A lone tyrosine stood at the middle of the site, on a helical surface otherwise rich in charged and polar side chains. It belonged to the target, tubulin-specific chaperone A-like isoform X1 from Lineus longissimus.

Target sequence: MADTESQQKPDADKVKKIRIQTGVLKRVAKEKLSYAKQAEKETEQLQKMEADSSKCEHDIKLIRNCRDESTNMVRVVGRNLTQAHEKLVGIMREVEDDALVKETEEYKKMLEVLEEAKPALALEPY

The starting minibinder, 65 residues long: MDKLEKILREAAKEAIEEKLSPQEAYKRFDRAVDRFIEENDDVDDDDVLELAFQFHRIIIYYAFR

Structure prediction before any mutation:
Amino acid sequence: MADTESQQKPDADKVKKIRIQTGVLKRVAKEKLSYAKQAEKETEQLQKMEADSSKCEHDIKLIRNCRDESTNMVRVVGRNLTQAHEKLVGIMREVEDDALVKETEEYKKMLEVLEEAKPALALEPY
Amino acid sequence: MDKLEKILREAAKEAIEEKLSPQEAYKRFDRAVDRFIEENDDVDDDDVLELAFQFHRIIIYYAFR
């Protein structure tokens, strides 16, 4: 029987968890930045509209509400980002003693994404 | 990507008909994106996210129209 052969291969479930959760963190980080950029653009648009006496109050209210919802989405996605980050860090700690998993491309990509997500995690510090 | 656009357009129509909040619609789009990525090996995540983001902007605008 080849018990040592089974111990020489990375645990497929651990590798799959890393791959999936790394993707989640990367996507949620990008989403947060996208909504933050949108909220910024809508704020600039709103300031111009409020200074222009020819703009109607209905259109100003519409853009204000859109800006407020974009800001709310930064908060919503920001909570998801924190949770995704904590989950991935937890998985990293579960495998820190597993040399076979740590040699995989999935593990190396995880470390890259953890670093890449730092700007989004720091945005509007919570 | 033509398939994902049709999926997201249908989801947006359903979100409007069901009067979902922007946050509820976001969750629907997120699930659709996850399924699409799982079922299609050869997709660029950046393109998928941009498309989903644009549809969600439409939902936000519509909710306040």

Every structure here was computed, and every verdict on binding came from a prediction, not a measurement.

The binder met the site with its second and third helices. Its F53 and H56 lay against that tyrosine, target Y35, while its Y26 hydrogen-bonded to target E31. Each design was made from the best one so far, called the reference, beginning with this sequence.

Design 1 paired I37Q in helix 2 with Y61N in helix 3. The isoleucine had rested on target R27, and the tyrosine on target L62. The pair scored below the reference. Q37 only grazed R27 and its neighbours, and N61 had no lasting partner. A polar amide may have covered the arginine's hydrocarbon stem less well than isoleucine did.

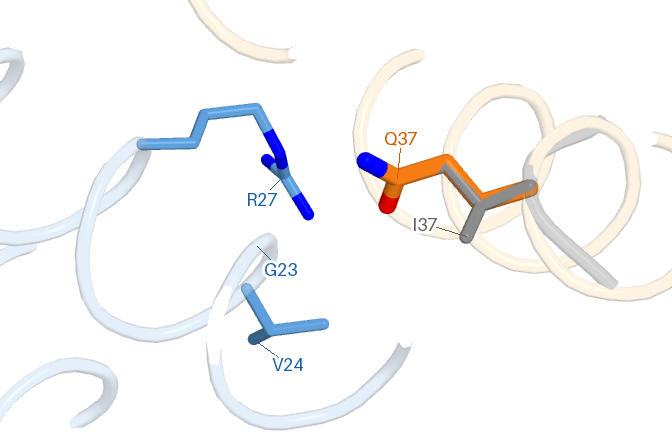
I37Q near target G23, V24 and R27, with the old binder laid onto the new pose, the old side chain gray, the new one orange and target residues blue. Throughout, dashed lines are the polar contacts of just the one model drawn; the text follows the consensus of the predictions, so the two can differ.

Design 2 combined Q23E, D42G, I59V and Y61R. Q23 had leaned on target V76 and Y61 on target L62, while D42, in a loop, and I59 had no steady contact. By the model, this design was less likely to bind. E23 still met V76, R61 only brushed target L62 and C66, and binder F64 came away from C66. These small shifts did not single out a cause.

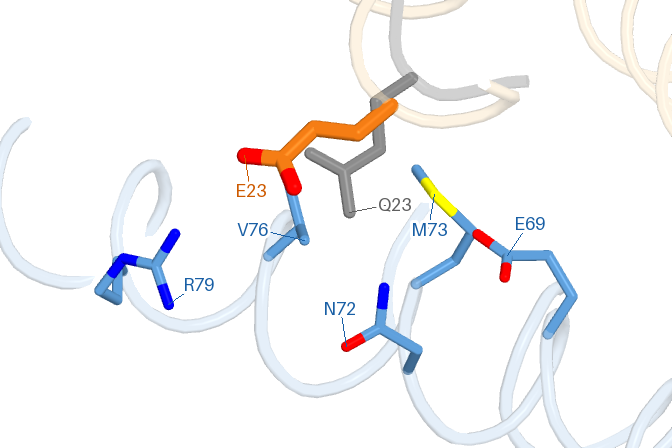
Q23E among target E69, M73, V76 and R79.

In design 3, D46T replaced the salt-bridge partner of target K30, I60Y enlarged a side chain seated on target C66 and E69, and R65L changed a terminal residue that skimmed target H58 and L62. It ranked far lower, and no reliable pose emerged. Crowding by the tyrosine and loss of the charge pair were both plausible causes.

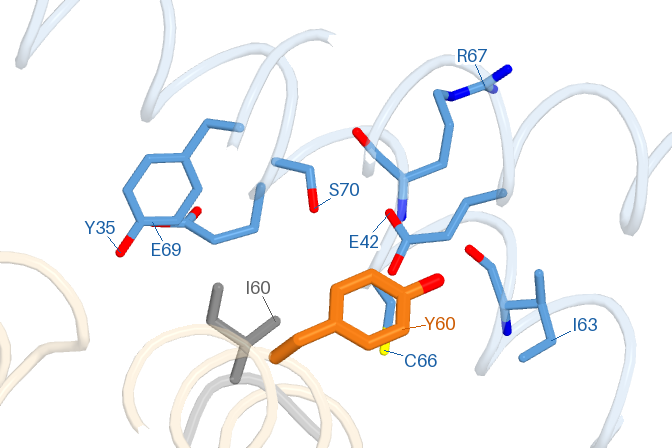
I60Y laid onto the earlier design's pose, near target Y35, C66, E69 and S70.

Design 4 made two swaps in helix 3, D46F and F53M. D46 had paired with target K30, and F53 had covered target S34, Y35 and Q38. Together they were predicted to diminish binding. F46 lay against K30 without an opposing charge, M53 missed Q38, and binder H56 and F64 lost some packing. A flexible methionine probably filled the space less well than a flat ring.

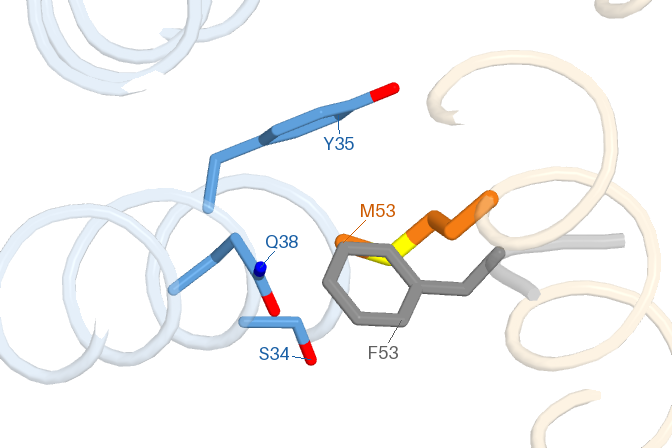
F53M beside target S34, Y35 and Q38.

Design 5 carried H56S and R65K. The histidine had hydrogen-bonded to target Y35 and nestled against it and target M73, whereas R65 had only fleeting contacts. The design was much less likely to bind, by the model, which could not place it with confidence. Serine was probably too short to do the histidine's work, though that swap was not tested alone.

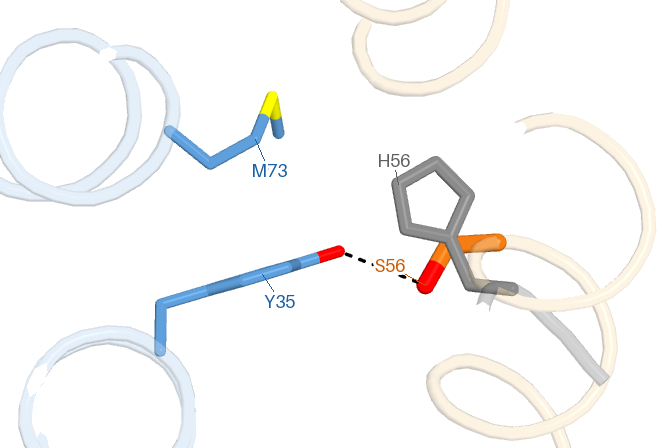
H56S with target Y35 and M73.

Design 6 introduced P22A, F53P and R57M. P22 had touched target E69, F53 the patch around target Y35, and R57 target Q38. It scored far below the reference and had no dependable pose. Proline lacks the backbone hydrogen needed in mid-helix, so F53P may have distorted helix 3 as well as removing the ring.

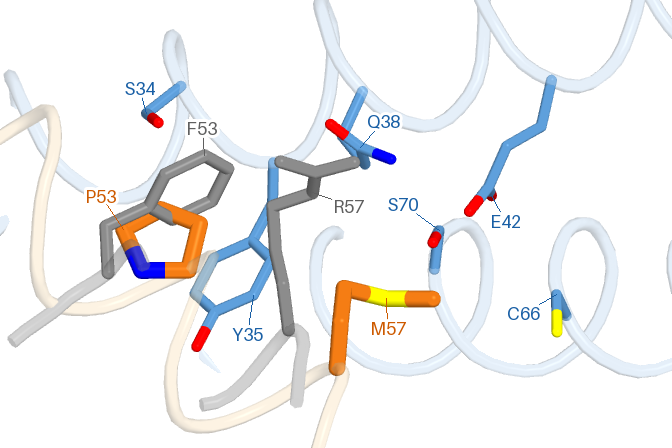
F53P and R57M near target S34, Y35, Q38 and E42.

Design 7 exchanged aromatic residues through F53Y and Y61F, the first facing target S34, Y35 and Q38, the second target L62. The exchange was predicted to be very harmful. Y53 stayed on Y35 and hydrogen-bonded to Q38 but left S34, while F61 kept L62. The added hydroxyl may have fitted poorly, but the contacts did not explain so large a drop.

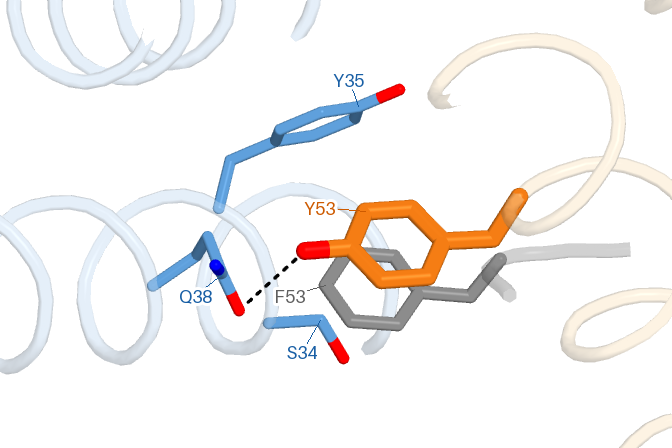
F53Y against target S34, Y35 and Q38.

Design 8 brought together I37V, D46L, H56S and I60M. On the target, the old residues had engaged R27, K30, Y35 with M73, and C66 with E69, respectively. It ranked much lower, with no trustworthy pose. As in design 5, losing the histidine was a reasonable suspect, here alongside the removal of a salt bridge.

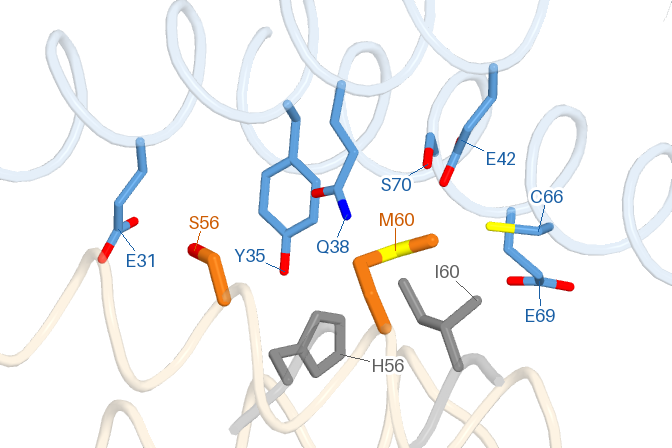
I60M and H56S near target Y35, C66, E69 and S70.

Design 9 used F53H, F64L and R65Y. F53 had sat by target Y35, F64 had spanned target N65, C66 and E69, and R65 had hovered by target H58 and L62. The swaps were predicted to diminish binding sharply, and the binder's placement was uncertain. A smaller, more polar ring at position 53 may have weakened the central packing.

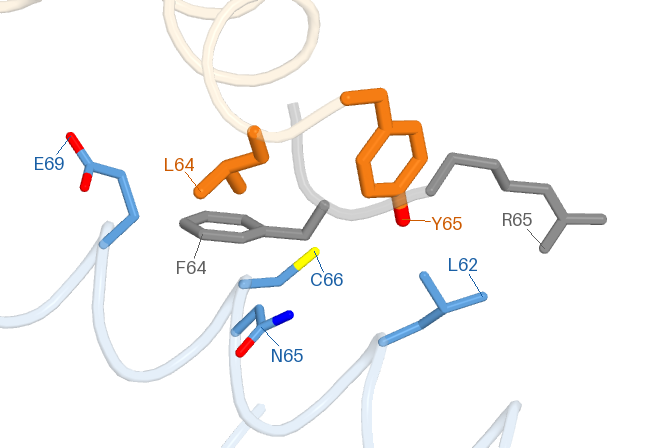
F64L and R65Y beside target L62, N65, C66 and E69.

Design 10 altered helix 2 with Q23E and D34E. Q23 had rested on target V76, and D34 had formed a salt bridge with target R27. It scored above the starting sequence and became the reference. E23 stayed on V76, E34 only grazed R27, and binder F64 lost target C66, so the contacts did not explain the gain. Since Q23E had also been in design 2, its effect was possibly small or dependent on the accompanying swaps.

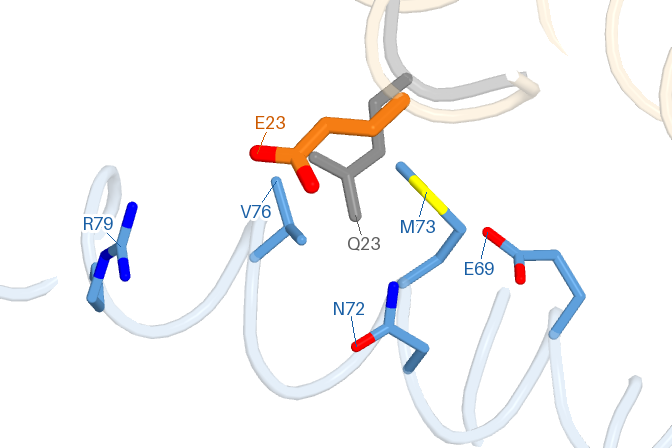
Q23E with target E69, N72, M73, V76 and R79.

Design 11 added E23K, D30N, L49F and I60V. E23 had touched target V76, and D30 had sat near the like charge of target E31. L49 had lain across target R27, K30 and E31, and I60 across target C66 and E69. This set ranked lower. K23 left V76, N30 skimmed E31, and V60 kept its partners. F49 traded R27 for target S34, and binder F53 lost target Q38, suggesting that the bulkier residue disturbed its neighbour.

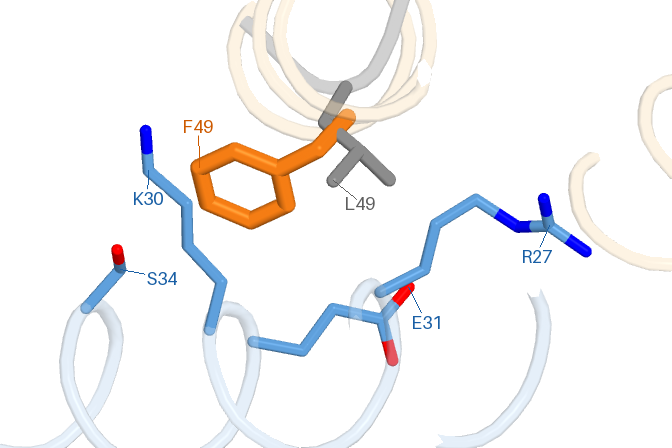
L49F among target R27, K30, E31 and S34.

Design 12 made the helix 3 swaps D45E, R57Q and F64H. D45 had no steady partner, R57 had met target Q38 and bridged to target E42, and F64 had covered target N65 and E69. The swaps were predicted to be helpful, and all were carried forward. E45 brushed target G23, Q57 kept Q38 without the salt bridge, and H64 kept N65 while hydrogen-bonding to E69. A ring able to donate a hydrogen bond may have suited this polar patch.

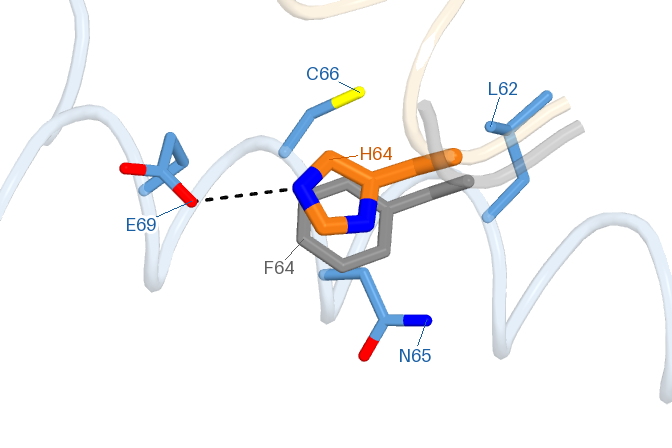
F64H near target L62, N65, C66 and E69.

Design 13 contained E23T, D30Y, E34V and I60T. On the target side, E23 had met V76, D30 had neighboured E31, E34 had skimmed V24 and R27, and I60 had covered C66 and E69. It scored far below the new reference, without a credible pose. Added bulk at position 30 or a polar group at position 60 could have been responsible.

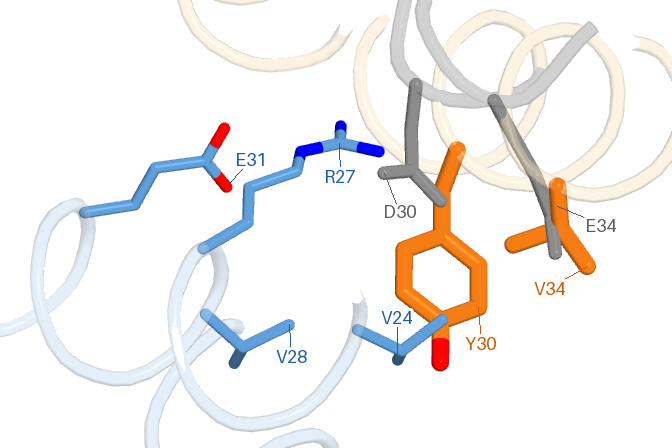
D30Y and E34V facing target V24, R27, V28 and E31.

Design 14 applied D46P, F53Y and Y61I to the partners of target K30, the Y35 patch and L62. The model made it far less likely to bind. P46 lost the salt bridge, and I61 made only glancing contact. Y53 lay on target S34 and Y35 and hydrogen-bonded to target Q38. As in design 7, that extra bond apparently could not offset the other costs.

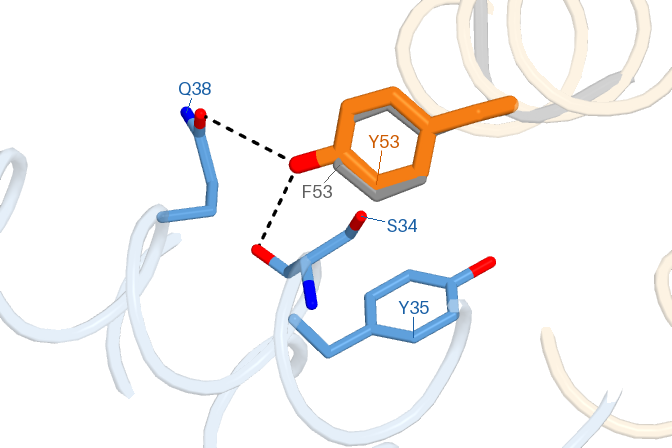
F53Y next to target S34, Y35 and Q38.

Design 15 combined E5H, P22A, E38A and Y61R. E5, in helix 1, had no steady contact, P22 had rested on target E69, E38 had grazed target I20, and Y61 had leaned on target L62. The combination was predicted to boost binding and became the reference. H5 and A38 had no lasting partners, and A22 and R61 touched the target only lightly. Binder H64 gained packing against E69, which may have helped. Y61R had also appeared in design 2, so it earned no separate credit.

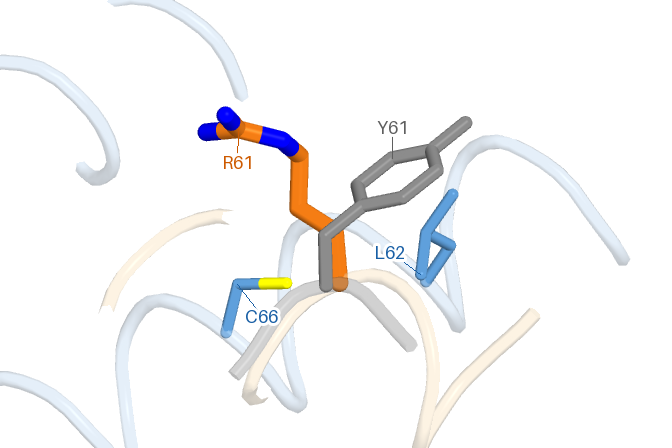
Y61R beside target L62 and C66.

Design 16 tried A22G, I60V and R65K. A22 had skimmed target E69 and M73, I60 had sat on target C66 and E69, and R65 had brushed target H58 and L62. It ranked far lower. The new residues kept similar contacts, but binder H64 lost its hydrogen bond to E69, I37 left target R27, and L49 left target E31. A flexible glycine and a shorter valine may have loosened the overall fit.

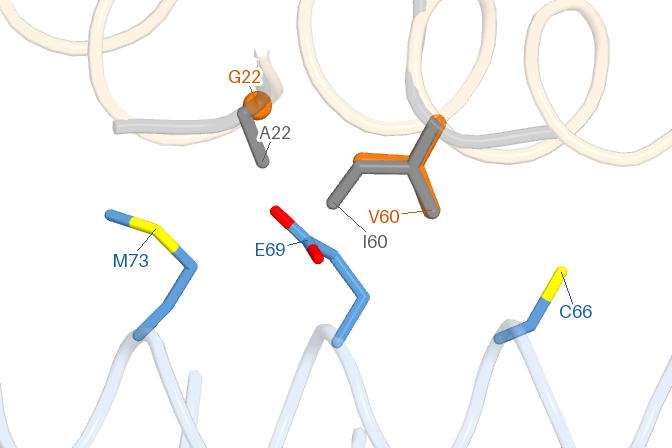
I60V and A22G near target C66, E69 and M73.

Design 17 carried E23A, I37N, L49Y and F53T. Their predecessors had contacted the target at V76, at R27, around K30 and around Y35, respectively. These swaps were predicted to be strongly harmful. A23 and Y49 kept their partners, but N37 and T53 hardly reached the target. The binder shifted, its Y26 gaining a hydrogen bond to target N80 as its I60 left target C66. Losing the hydrophobic side chains at 37 and 53 probably let it slide.

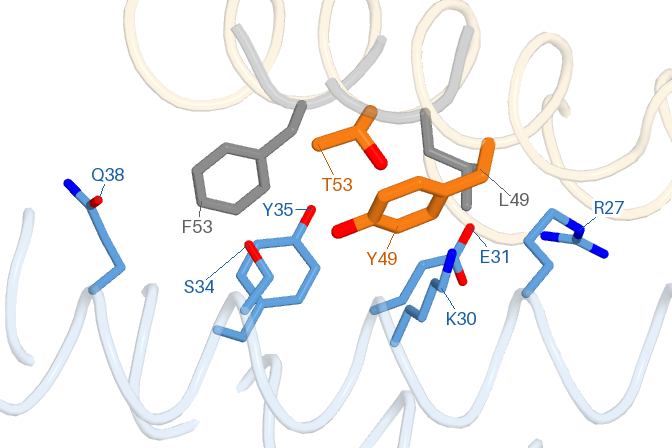
L49Y and F53T along target R27, K30, E31, S34, Y35 and Q38.

Design 18 made D2E and L4A in helix 1 and A32V in helix 2, all at positions without steady target contact. The swaps were predicted to be harmless but brought no gain, and the reference stood. The new residues also stayed off the target. Binder E34 gained a salt bridge to target R27 while I37 lost its packing there, changes that perhaps cancelled out.

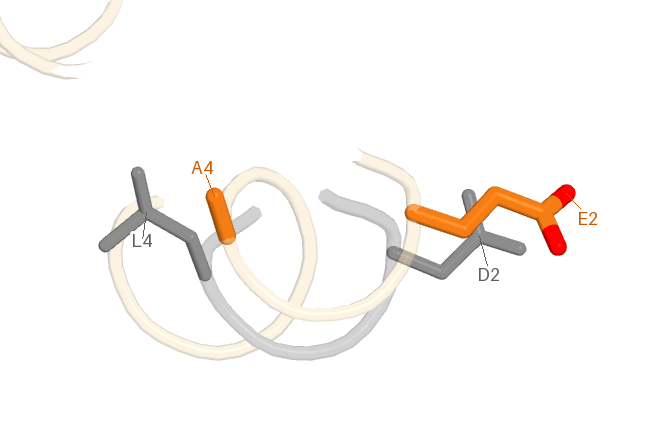
D2E and L4A, with no target residue close enough to be drawn.

The best overall was design 15, which ranked far above the start and had a confidently predicted interface. It carried E5H, P22A, Q23E, D34E, E38A, D45E, R57Q, Y61R and F64H.

Its sequence: MDKLHKILREAAKEAIEEKLSAEEAYKRFDRAVERFIAENDDVDEDDVLELAFQFHQIIIRYAHR

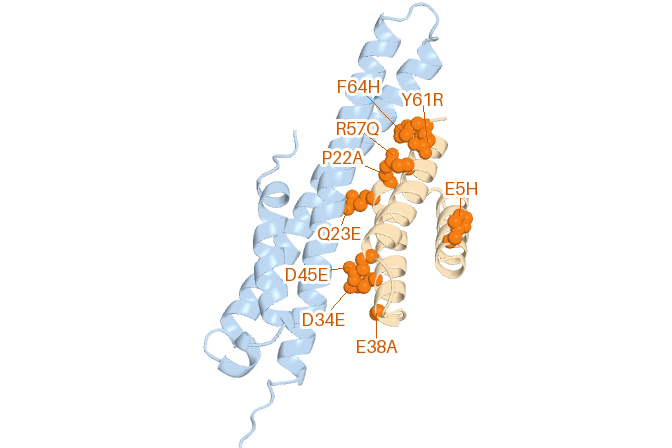
The whole final complex, with the target pale blue, the binder pale orange and side chains that differ from the start as orange spheres.

The predictions favored keeping the centre of the interface intact: phenylalanine at binder position 53 against target S34, Y35 and Q38, and histidine at 56 hydrogen-bonded to Y35. Binder Y26 also reached target E31, Y35, M73 and V77, though it was never varied. Around this centre they favored branched hydrophobic side chains, with I37 on target R27, L49 along target R27, K30 and E31, and I60 on target C66 and E69. Toward the edges, the best design had glutamate at 23 by target V76, glutamine at 57 by target Q38, and histidine at 64 bonded to target E69. It needed neither proline at 22 nor an aromatic ring at 61.

Because swaps always came in groups, each preference remained an inference. Still, every design that replaced binder I37, D46, L49, F53, H56 or I60 ranked lower. The predictions therefore favored keeping aspartate at 46 near target K30, and avoiding polar residues at 37, aromatic bulk at 49, proline in helix 3, serine at 56, and even close substitutes for F53 or I60.